An isoleucine in a short loop between helices marked the centre of the site studied on a DUF413 domain-containing protein from Shewanella. The binder was an antibody Fv, with its heavy chain (HC) and light chain (LC) each numbered sequentially. Residues without a chain label belong to the target. All structures and outcomes were computed predictions, not laboratory results.

Target sequence: MSNLKFRLSASHFYDDANFPRGFNRCGEFTRVQAELLTLYGLNMRALAAGMLLAENEEEQHFINVVNGIEAANTLIEFTWLKYMSLVTTPKRFFSLSGERNLSKQPALMPSSEY

Starting Fv: VH: QVQLQQSGAELVKPGASVKLSCKASGYTFTSSPMYWVKQRPGQGLEWIGEIYPSSGNTNFNEKFKSKATLTVDKSSSTAYMQLSSLTSEDSAVYYCTRPPPGDYWGQGTLVTVSA VL: DIQMTQSPASLSVSVGETVTITCRASENILNRLAWYQQKQGKSPQLLVYATDKLEDGVPSRFSGSGSGTQYSLKINSLQSEDFGSYYCQHRLVVPATFGGGTKLEIK

Predicted starting complex, target first:
């Protein structure tokens, strides 16, 4: 049983400022990726910030990936890197599809710096 | 001091297999993955794959997935790469390398495939 | 796989000159880019990781920059020991592919 050893977060992770329709309906994440962010995102953020120590090889590898030391090789790692790229990039307003730019005013970026 | 000591040069015939070794010392072997890199004479670097010594988990460049097999022996702190069904395209220097902290490379193992 | 395109393929320069080597990724690699130096007959050595972080012991005349898909390695005031080959590598996802290399030769 080679299940995910990454610890499930104590509560769900949301980012309404950057994703007002949620992760699943923004056009940037697959359904599985959006679920991973929701279920594991608080622990992803805590590990990335050094506020949570790794308890296993998968979590330690995640920290190394966030710090640019090792290449991502799991869906959790790629999902978090994509999340960070989206929330740290200045927003652009597009009339394409519309799913990324539903915010009516600039929101403060989440405190999600590595 | 960290060292990655690789096995000696190999002269092999097409169709054979060869097993290369990379003995690690000076750090905790299970604290870092081991990468393998190919360099054909006068050419650039190709990432082959990686192995995590604690779990044995591997990831490969798809180009090498059927060519290379990666294993470790934790008791001897040694990583192995077996290359199968050798052709002249497999003639190269092969490196083992440990990513940061402290980037370390083995001295390389020359494999020559000659009819 | 992410393709890394490195330029120039070779460069002939004099000691004391400033050199810039570029690397383009086929997709955004989120600053996960490393630079290596390989001297003739030696193993590669890491110079820079995460775009602009110098590995311990690397002279300050080396610097990295870039973002997204475009990255550069700059060598200020080239020294005789800097001649050799230079490679970029992304470290975003496996496989962590290398660029094709830049051979830096003395003029």
């Amino acid at each position: 049983m080679s299940n995910l050893k990454f610890r499930l977060s104590a509560s769900h992770f949301y980012d309404d400022a950057n994703f007002p329709r949620g992760f699943n309906r923004c056009g940037e994440f697959t359904r599985v990726q959006a679920e991973l962010l929701t279920l594991y995102g608080l622990n992803m953020r805590a590990l990335a910030a050094g506020m949570l120590l790794a308890e296993n090889e998968e979590e330690q590898h995640f920290i190394n990936v966030v710090n640019g030391i090792e290449a991502a090789n799991t869906l959790i790692e790629f999902t978090w890197l994509k999340y960070m790229s989206l929330v740290t990039t200045p927003k652009r307003f597009f009339s394409l599809s519309g799913e990324r730019n539903l915010s009516k005013q600039p929101a403060l970026m989440p405190s999600s710096e590595y | 001091q960290v060292q990655l000591q690789q096995s000696g040069a190999e002269l092999v015939k097409p169709g054979a297999s060869v097993k290369l070794s990379c003995k690690a010392s000076g750090y905790t072997f299970t604290s870092s993955p081991m990468y393998w890199v190919k360099q054909r004479p006068g050419q650039g670097l190709e990432w082959i794959g990686e192995i995590y010594p604690s779990s044995g988990n591997t990831n490969f460049n798809e180009k090498f997935k059927s060519k290379a097999t990666l294993t470790v022996d934790k008791s001897s702190s040694t990583a192995y790469m077996q290359l199968s069904s050798l052709t002249s395209e497999d003639s190269a220097v092969y490196y083992c390398t440990r990513p940061p902290p402290g980037d370390y490379w083995g001295q390389g193992t020359l494999v020559t495939v000659s009819a | 796989d992410i393709q890394m395109t490195q330029s120039p393929a070779s460069l002939s320069v004099s000691v004391g000159e400033t050199v810039t080597i570029t690397c383009r990724a086929s997709e955004n690699i989120l600053n996960r880019l490393a630079w290596y130096q390989q001297k003739q007959g030696k193993s590669p050595q890491l110079l820079v990781y995460a775009t602009d972080k110098l590995e311990d012991g690397v002279p300050s005349r080396f610097s990295g920059s870039g973002s997204g898909t475009q990255y550069s390695l700059k060598i200020n005031s080239l020294q005789s020991e800097d001649f050799g080959s230079y490679y970029c590598q992304h470290r975003l996802v496996v496989p962590a592919t290398f660029g094709g290399g830049t051979k830096l030769e003395i003029k």

Each variant was made from the baseline, the best design up to that point, and compared with it.

In the HC S55D/LC V94E variant, predicted recognition was far poorer than in the baseline. HC Ser55 had hydrogen-bonded to Glu57, while LC Val94 lay against Asn73 and paired its backbone with Ala72. The variant could not be placed reliably, perhaps because both new carboxylates were unwelcome on a surface bearing Glu57 and Glu70.

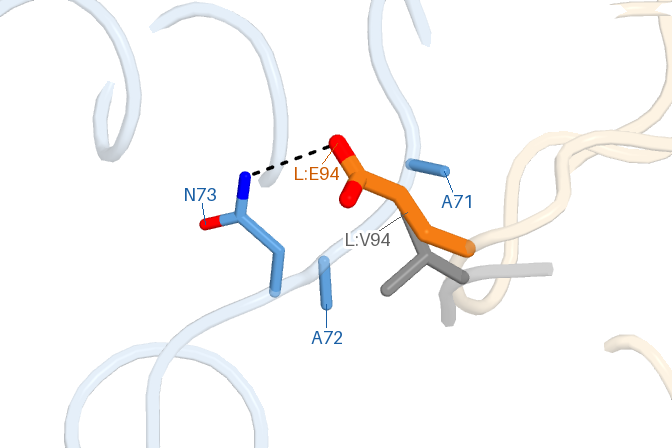
LC V94E near Ala71, Ala72 and Asn73, with the old side chain gray, the new one orange and the target blue. These views use one predicted model apiece and draw its polar contacts as dashes; some don't hold up in repeat predictions, and the text doesn't count them.

Versus the baseline, HC S55K/LC R91Q was predicted to bind much worse. Lysine might have complemented Glu57, but the variant also removed LC Arg91, which had hydrogen-bonded to the Ile69 backbone. With no dependable pose, their effects could not be separated.

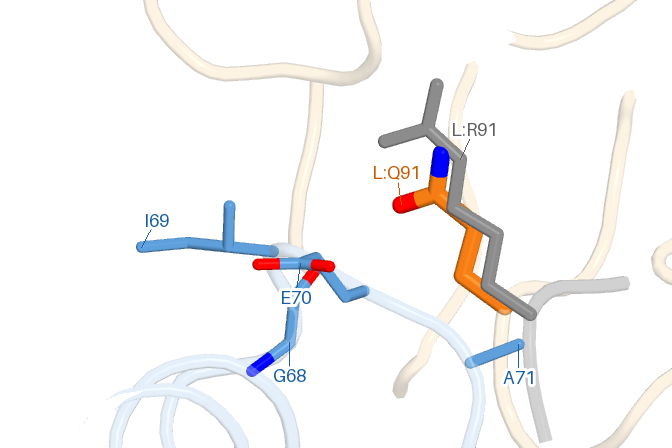
LC R91Q beside Gly68, Ile69, Glu70 and Ala71.

The LC L30M mutation enhanced predicted binding and was carried forward. Methionine rested on Leu81 and Ser85 just as leucine had, so the contacts did not explain the gain. Its flexible, unbranched chain may have fitted the helix surface better.

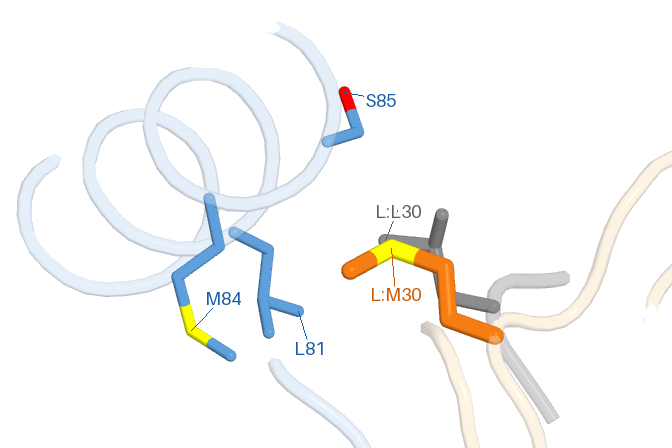
LC L30M beside Leu81, Met84 and Ser85.

With LC R32Y/V93L, predicted recognition was far poorer. LC Arg32 had hydrogen-bonded to the backbone of Val65 and Val66 and leaned on Gly68, while LC Val93 touched Phe78. Both replacements changed the shape presented to the target, and no reliable complex emerged.

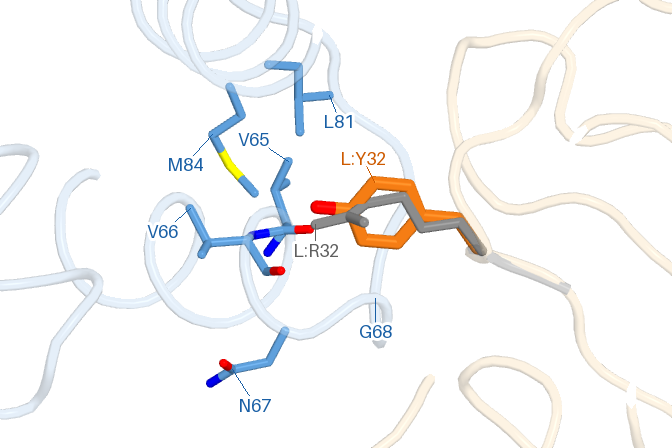
LC R32Y near Val65 to Gly68, Leu81 and Met84, laid onto the earlier pose.

HC P100Y/LC R32Y was predicted to bind far better and became the baseline. In CDR-H3, proline had touched only Ile69, whereas HC Tyr100 spread over Asn64, Ile69 and Glu70 and hydrogen-bonded to Asn64. LC Tyr32 kept the bond to the Val66 backbone and covered Val66, Gly68 and Leu81. Nearby, HC Tyr35 gained a bond to Glu70, and LC Arg91 one to the Gly68 backbone.

Tyrosine, a broad ring with a polar tip, plausibly suited this mix of nonpolar surface and hydrogen-bonding groups. Since LC R32Y appeared in the preceding variant too, either LC V93L had been harmful or LC Tyr32 needed HC Tyr100.

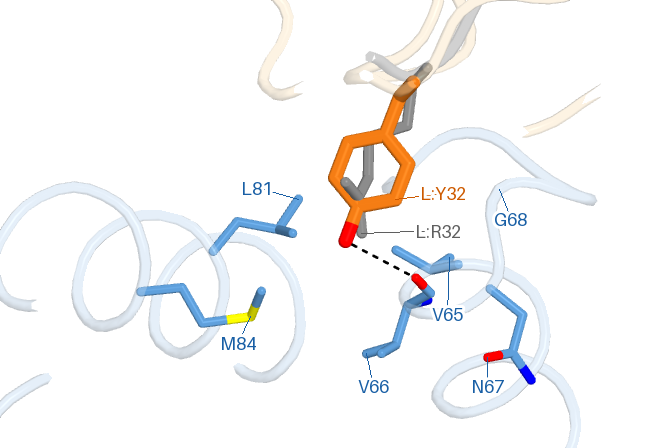
LC R32Y beside Val65 to Gly68, Leu81 and Met84.

LC M30F greatly diminished predicted binding. LC Met30, by now lying against Met84 and Ser85, gave way to a rigid ring, and the complex could no longer be modelled with confidence. This spot seemed to prefer a pliable side chain.

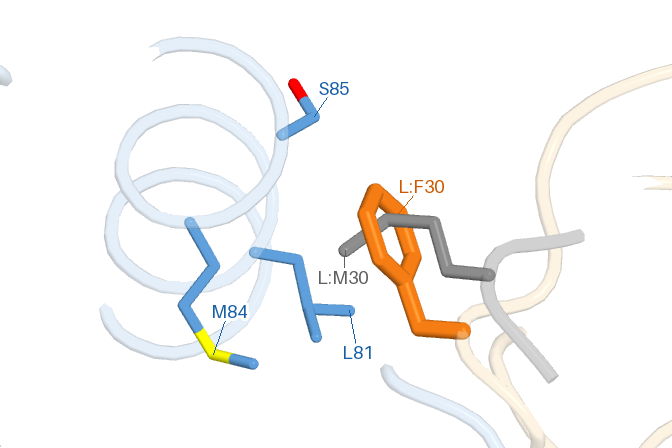
LC M30F near Leu81, Met84 and Ser85, laid onto the earlier pose.

In the HC N59H/LC M30P variant, predicted recognition was much poorer, and the pose was uncertain. HC Asn59 had lain against Asn73. Histidine added bulk there, while proline probably lacked methionine's reach toward Met84 and may have constrained CDR-L1.

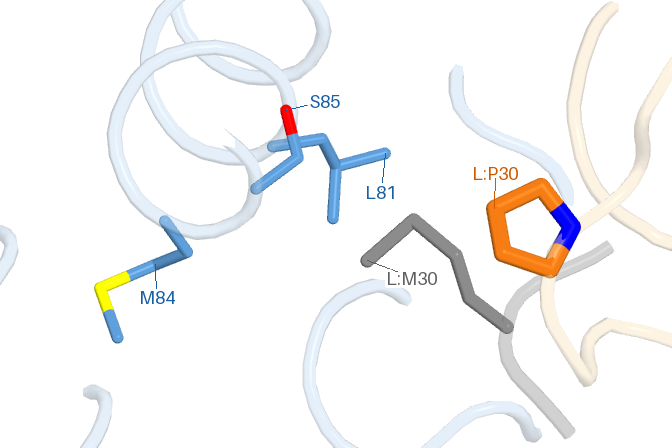
LC M30P near Leu81, Met84 and Ser85.

HC P33S/Y35R was predicted to bind far worse. HC Pro33 had only grazed Glu70, but HC Tyr35 had hydrogen-bonded to it. Although arginine could in principle pair with glutamate, no trustworthy pose resulted, suggesting that charge complementarity alone was insufficient.

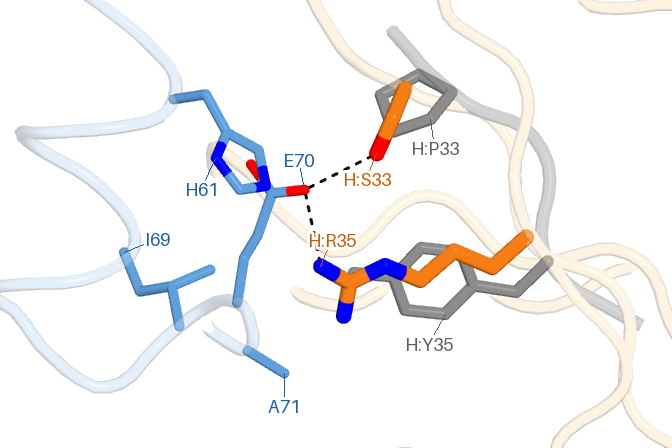
HC P33S/Y35R near His61, Ile69, Glu70 and Ala71.

HC E50H/LC R91I sharply diminished predicted binding. Histidine relieved the like-charge approach of HC Glu50 to Glu70 but gave up its hydrogen bond to Asn73. LC Ile91 touched Ile69, Glu70 and Ala71, yet its hydrocarbon side chain could not replace arginine's bond to the Gly68 backbone. These lost polar anchors may have outweighed the added packing.

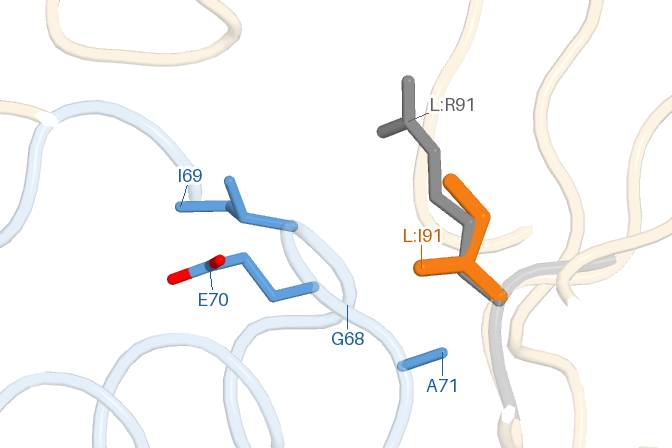
LC R91I beside Gly68 to Ala71, with the old binder laid onto the new pose.

With HC Y100P/LC L92Y, predicted recognition was far poorer. LC Tyr92 preserved the backbone pairing with Ala72 and added contact with Leu81. The restored HC Pro100, however, touched only Ile69, and the bond from HC Tyr35 to Glu70 disappeared. The reversion was the likelier cause, though it was not tested alone.

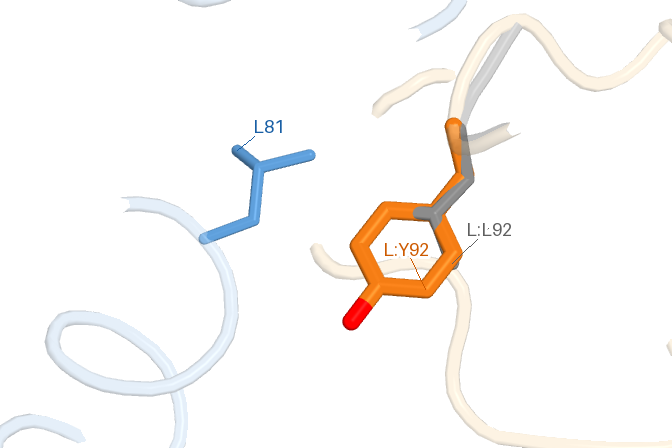
LC L92Y beside Leu81.

HC N59Y/LC M30Y was predicted to bind worse. HC Tyr59 still met Asn73, while LC Tyr30 kept Ser85 but lost Met84. A ring at LC position 30 could therefore be accommodated in this combination, though apparently less well than methionine.

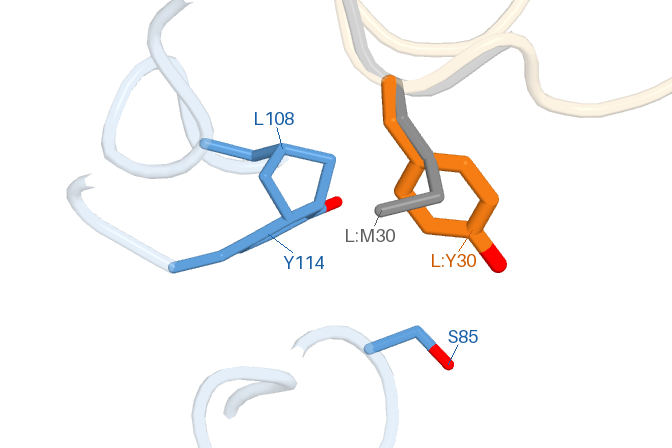
LC M30Y with Ser85, Leu108 and Tyr114, the old binder laid onto the new pose.

HC Y52K/P99S enhanced predicted binding, and both mutations were retained. HC Tyr52 had contacted Glu57 and His61 and hydrogen-bonded to His61 and Glu70, whereas lysine merely brushed Glu57. HC Ser99 settled against Ile69, which proline had scarcely reached, and HC Pro33 met His61. HC Tyr100 lost its bond to Asn64, but HC Glu50 no longer crowded Glu70. Better electrostatics on this acidic surface, or a freer CDR-H3, may have offset the lost bonds.

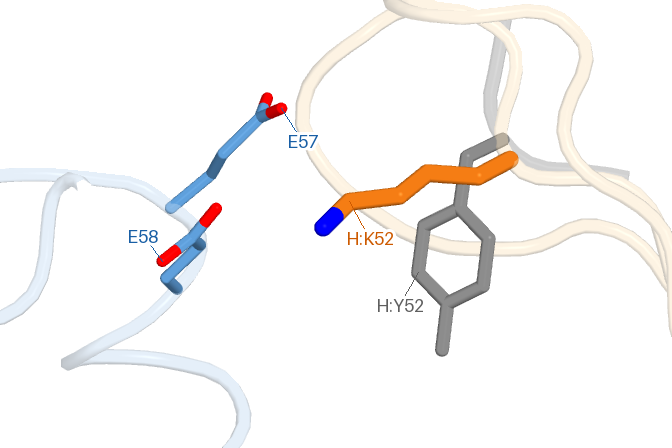
HC Y52K near Glu57 and Glu58, with the old binder laid onto the new pose.

In the LC Y49N variant, predicted recognition was far poorer. This framework tyrosine had rested against Ile69, and the smaller, polar asparagine found no stable partner. The pose shifted and LC Arg91 lost its bond to the Gly68 backbone, suggesting that the ring helped seat the target loop.

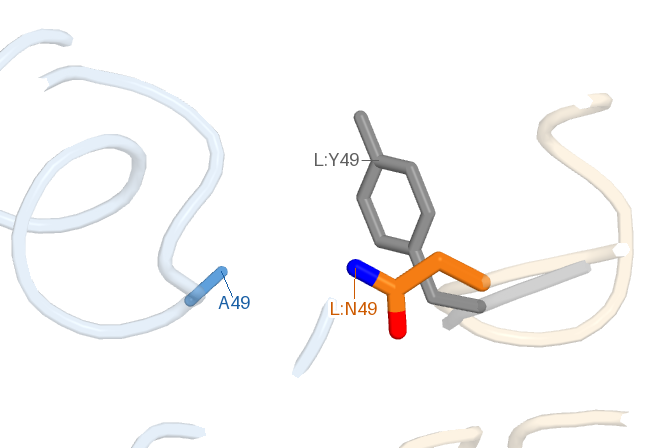
LC Y49N with the target's Ala49, the old binder laid onto the new pose.

HC S99N was predicted to bind about equally well, and the baseline kept serine. Asparagine maintained the Ile69 contact, although the bond from LC Arg91 to Gly68 was lost. Either small polar residue seemed acceptable here.

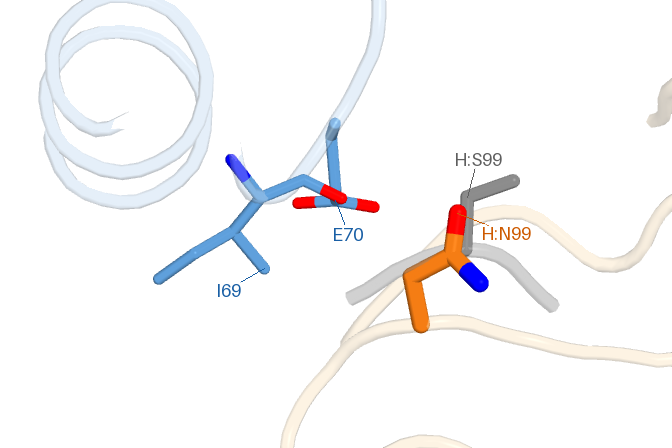
HC S99N beside Ile69 and Glu70.

HC Y100P/LC M30F greatly diminished predicted binding and left the pose unresolved. HC Tyr100 had by then hydrogen-bonded to Gln60 while covering Gln60, Asn64 and Ile69. Its removal accompanied a mutation that had already fared badly alone, so its own cost remained unclear.

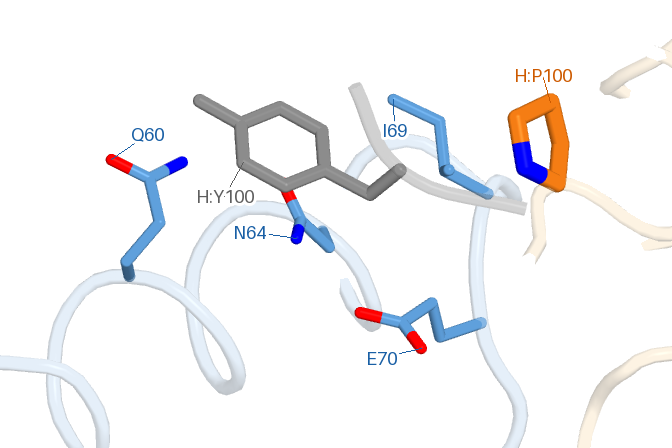
HC Y100P near Gln60, Asn64, Ile69 and Glu70, laid onto the earlier pose.

With HC P33S/Y100T, predicted recognition was much poorer. HC Thr100 hydrogen-bonded to Asn64 and touched Ile69 and Glu70, but no longer reached Gln60. HC Ser33 gave up proline's contact with His61, and HC Ser99 left Ile69. A hydroxyl apparently could not make up for the lost packing.

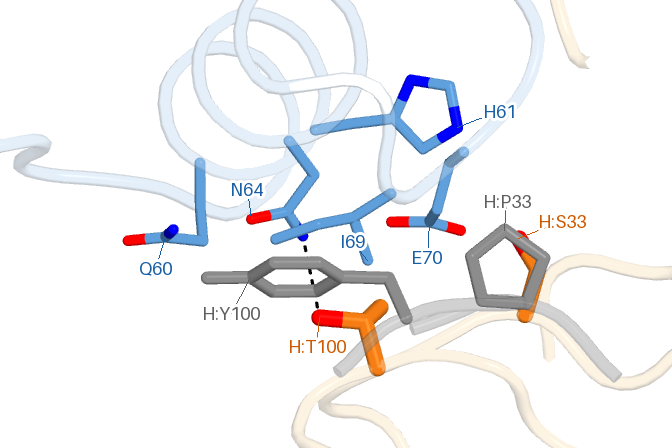
HC P33S/Y100T beside Gln60, His61, Asn64, Ile69 and Glu70.

HC Y100P/LC V94P was predicted to bind far worse, with no credible placement. Besides removing the tyrosine that spanned Gln60 to Ile69, it put proline, which lacks a backbone amide hydrogen, where LC Val94 had paired with Ala72. Either change could have loosened the complex.

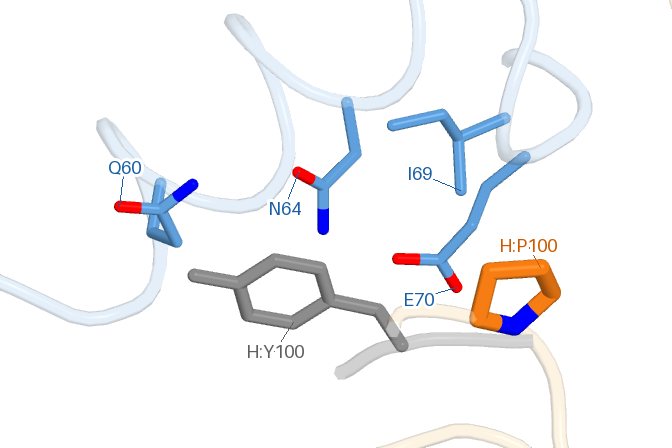
HC Y100P near Gln60, Asn64, Ile69 and Glu70.

The best design overall carried HC Y52K/P99S/P100Y and LC L30M/R32Y. It was predicted to bind far better than the starting Fv, and its interface was modelled with confidence.

Final Fv: VH: QVQLQQSGAELVKPGASVKLSCKASGYTFTSSPMYWVKQRPGQGLEWIGEIKPSSGNTNFNEKFKSKATLTVDKSSSTAYMQLSSLTSEDSAVYYCTRSYPGDYWGQGTLVTVSA VL: DIQMTQSPASLSVSVGETVTITCRASENIMNYLAWYQQKQGKSPQLLVYATDKLEDGVPSRFSGSGSGTQYSLKINSLQSEDFGSYYCQHRLVVPATFGGGTKLEIK

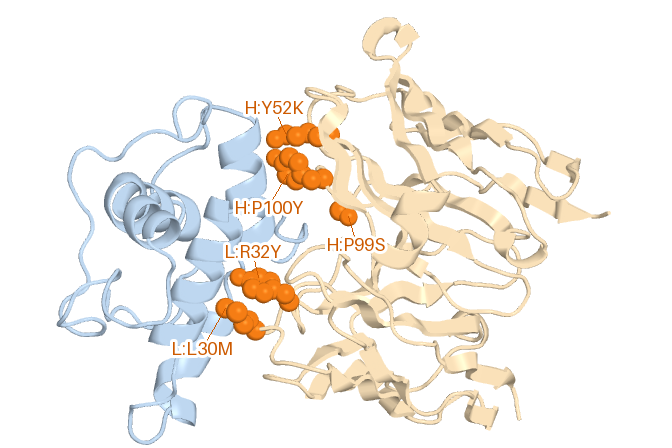
The final complex, with the target pale blue, the binder pale orange and the mutated side chains as orange spheres.

The predictions favored a binder that surrounded Ile69 with tyrosines at HC 100 and LC 49 and a small polar residue at HC 99. The target loop's backbone was best met by LC Arg91 at Gly68 and Ile69, and by the main chain of LC Leu92 and Val94 at Ala72. On the flanking helices, the preferred partners were LC Tyr32 at Val66 and Leu81, a compact LC Val93 at Phe78, and a flexible LC Met30 at Met84 and Ser85. HC Pro33 against His61 and hydrogen bonds from HC Ser54 to Glu57 and HC Glu50 to Asn73 completed the interface, while HC 52 accepted lysine alongside HC Ser99.

The clearest changes to avoid were phenylalanine at LC 30 and asparagine at LC 49, each unfavorable alone. Paired mutations argued less directly against shrinking HC Tyr100, replacing LC Arg91, or adding acidic residues at HC 55 and LC 94.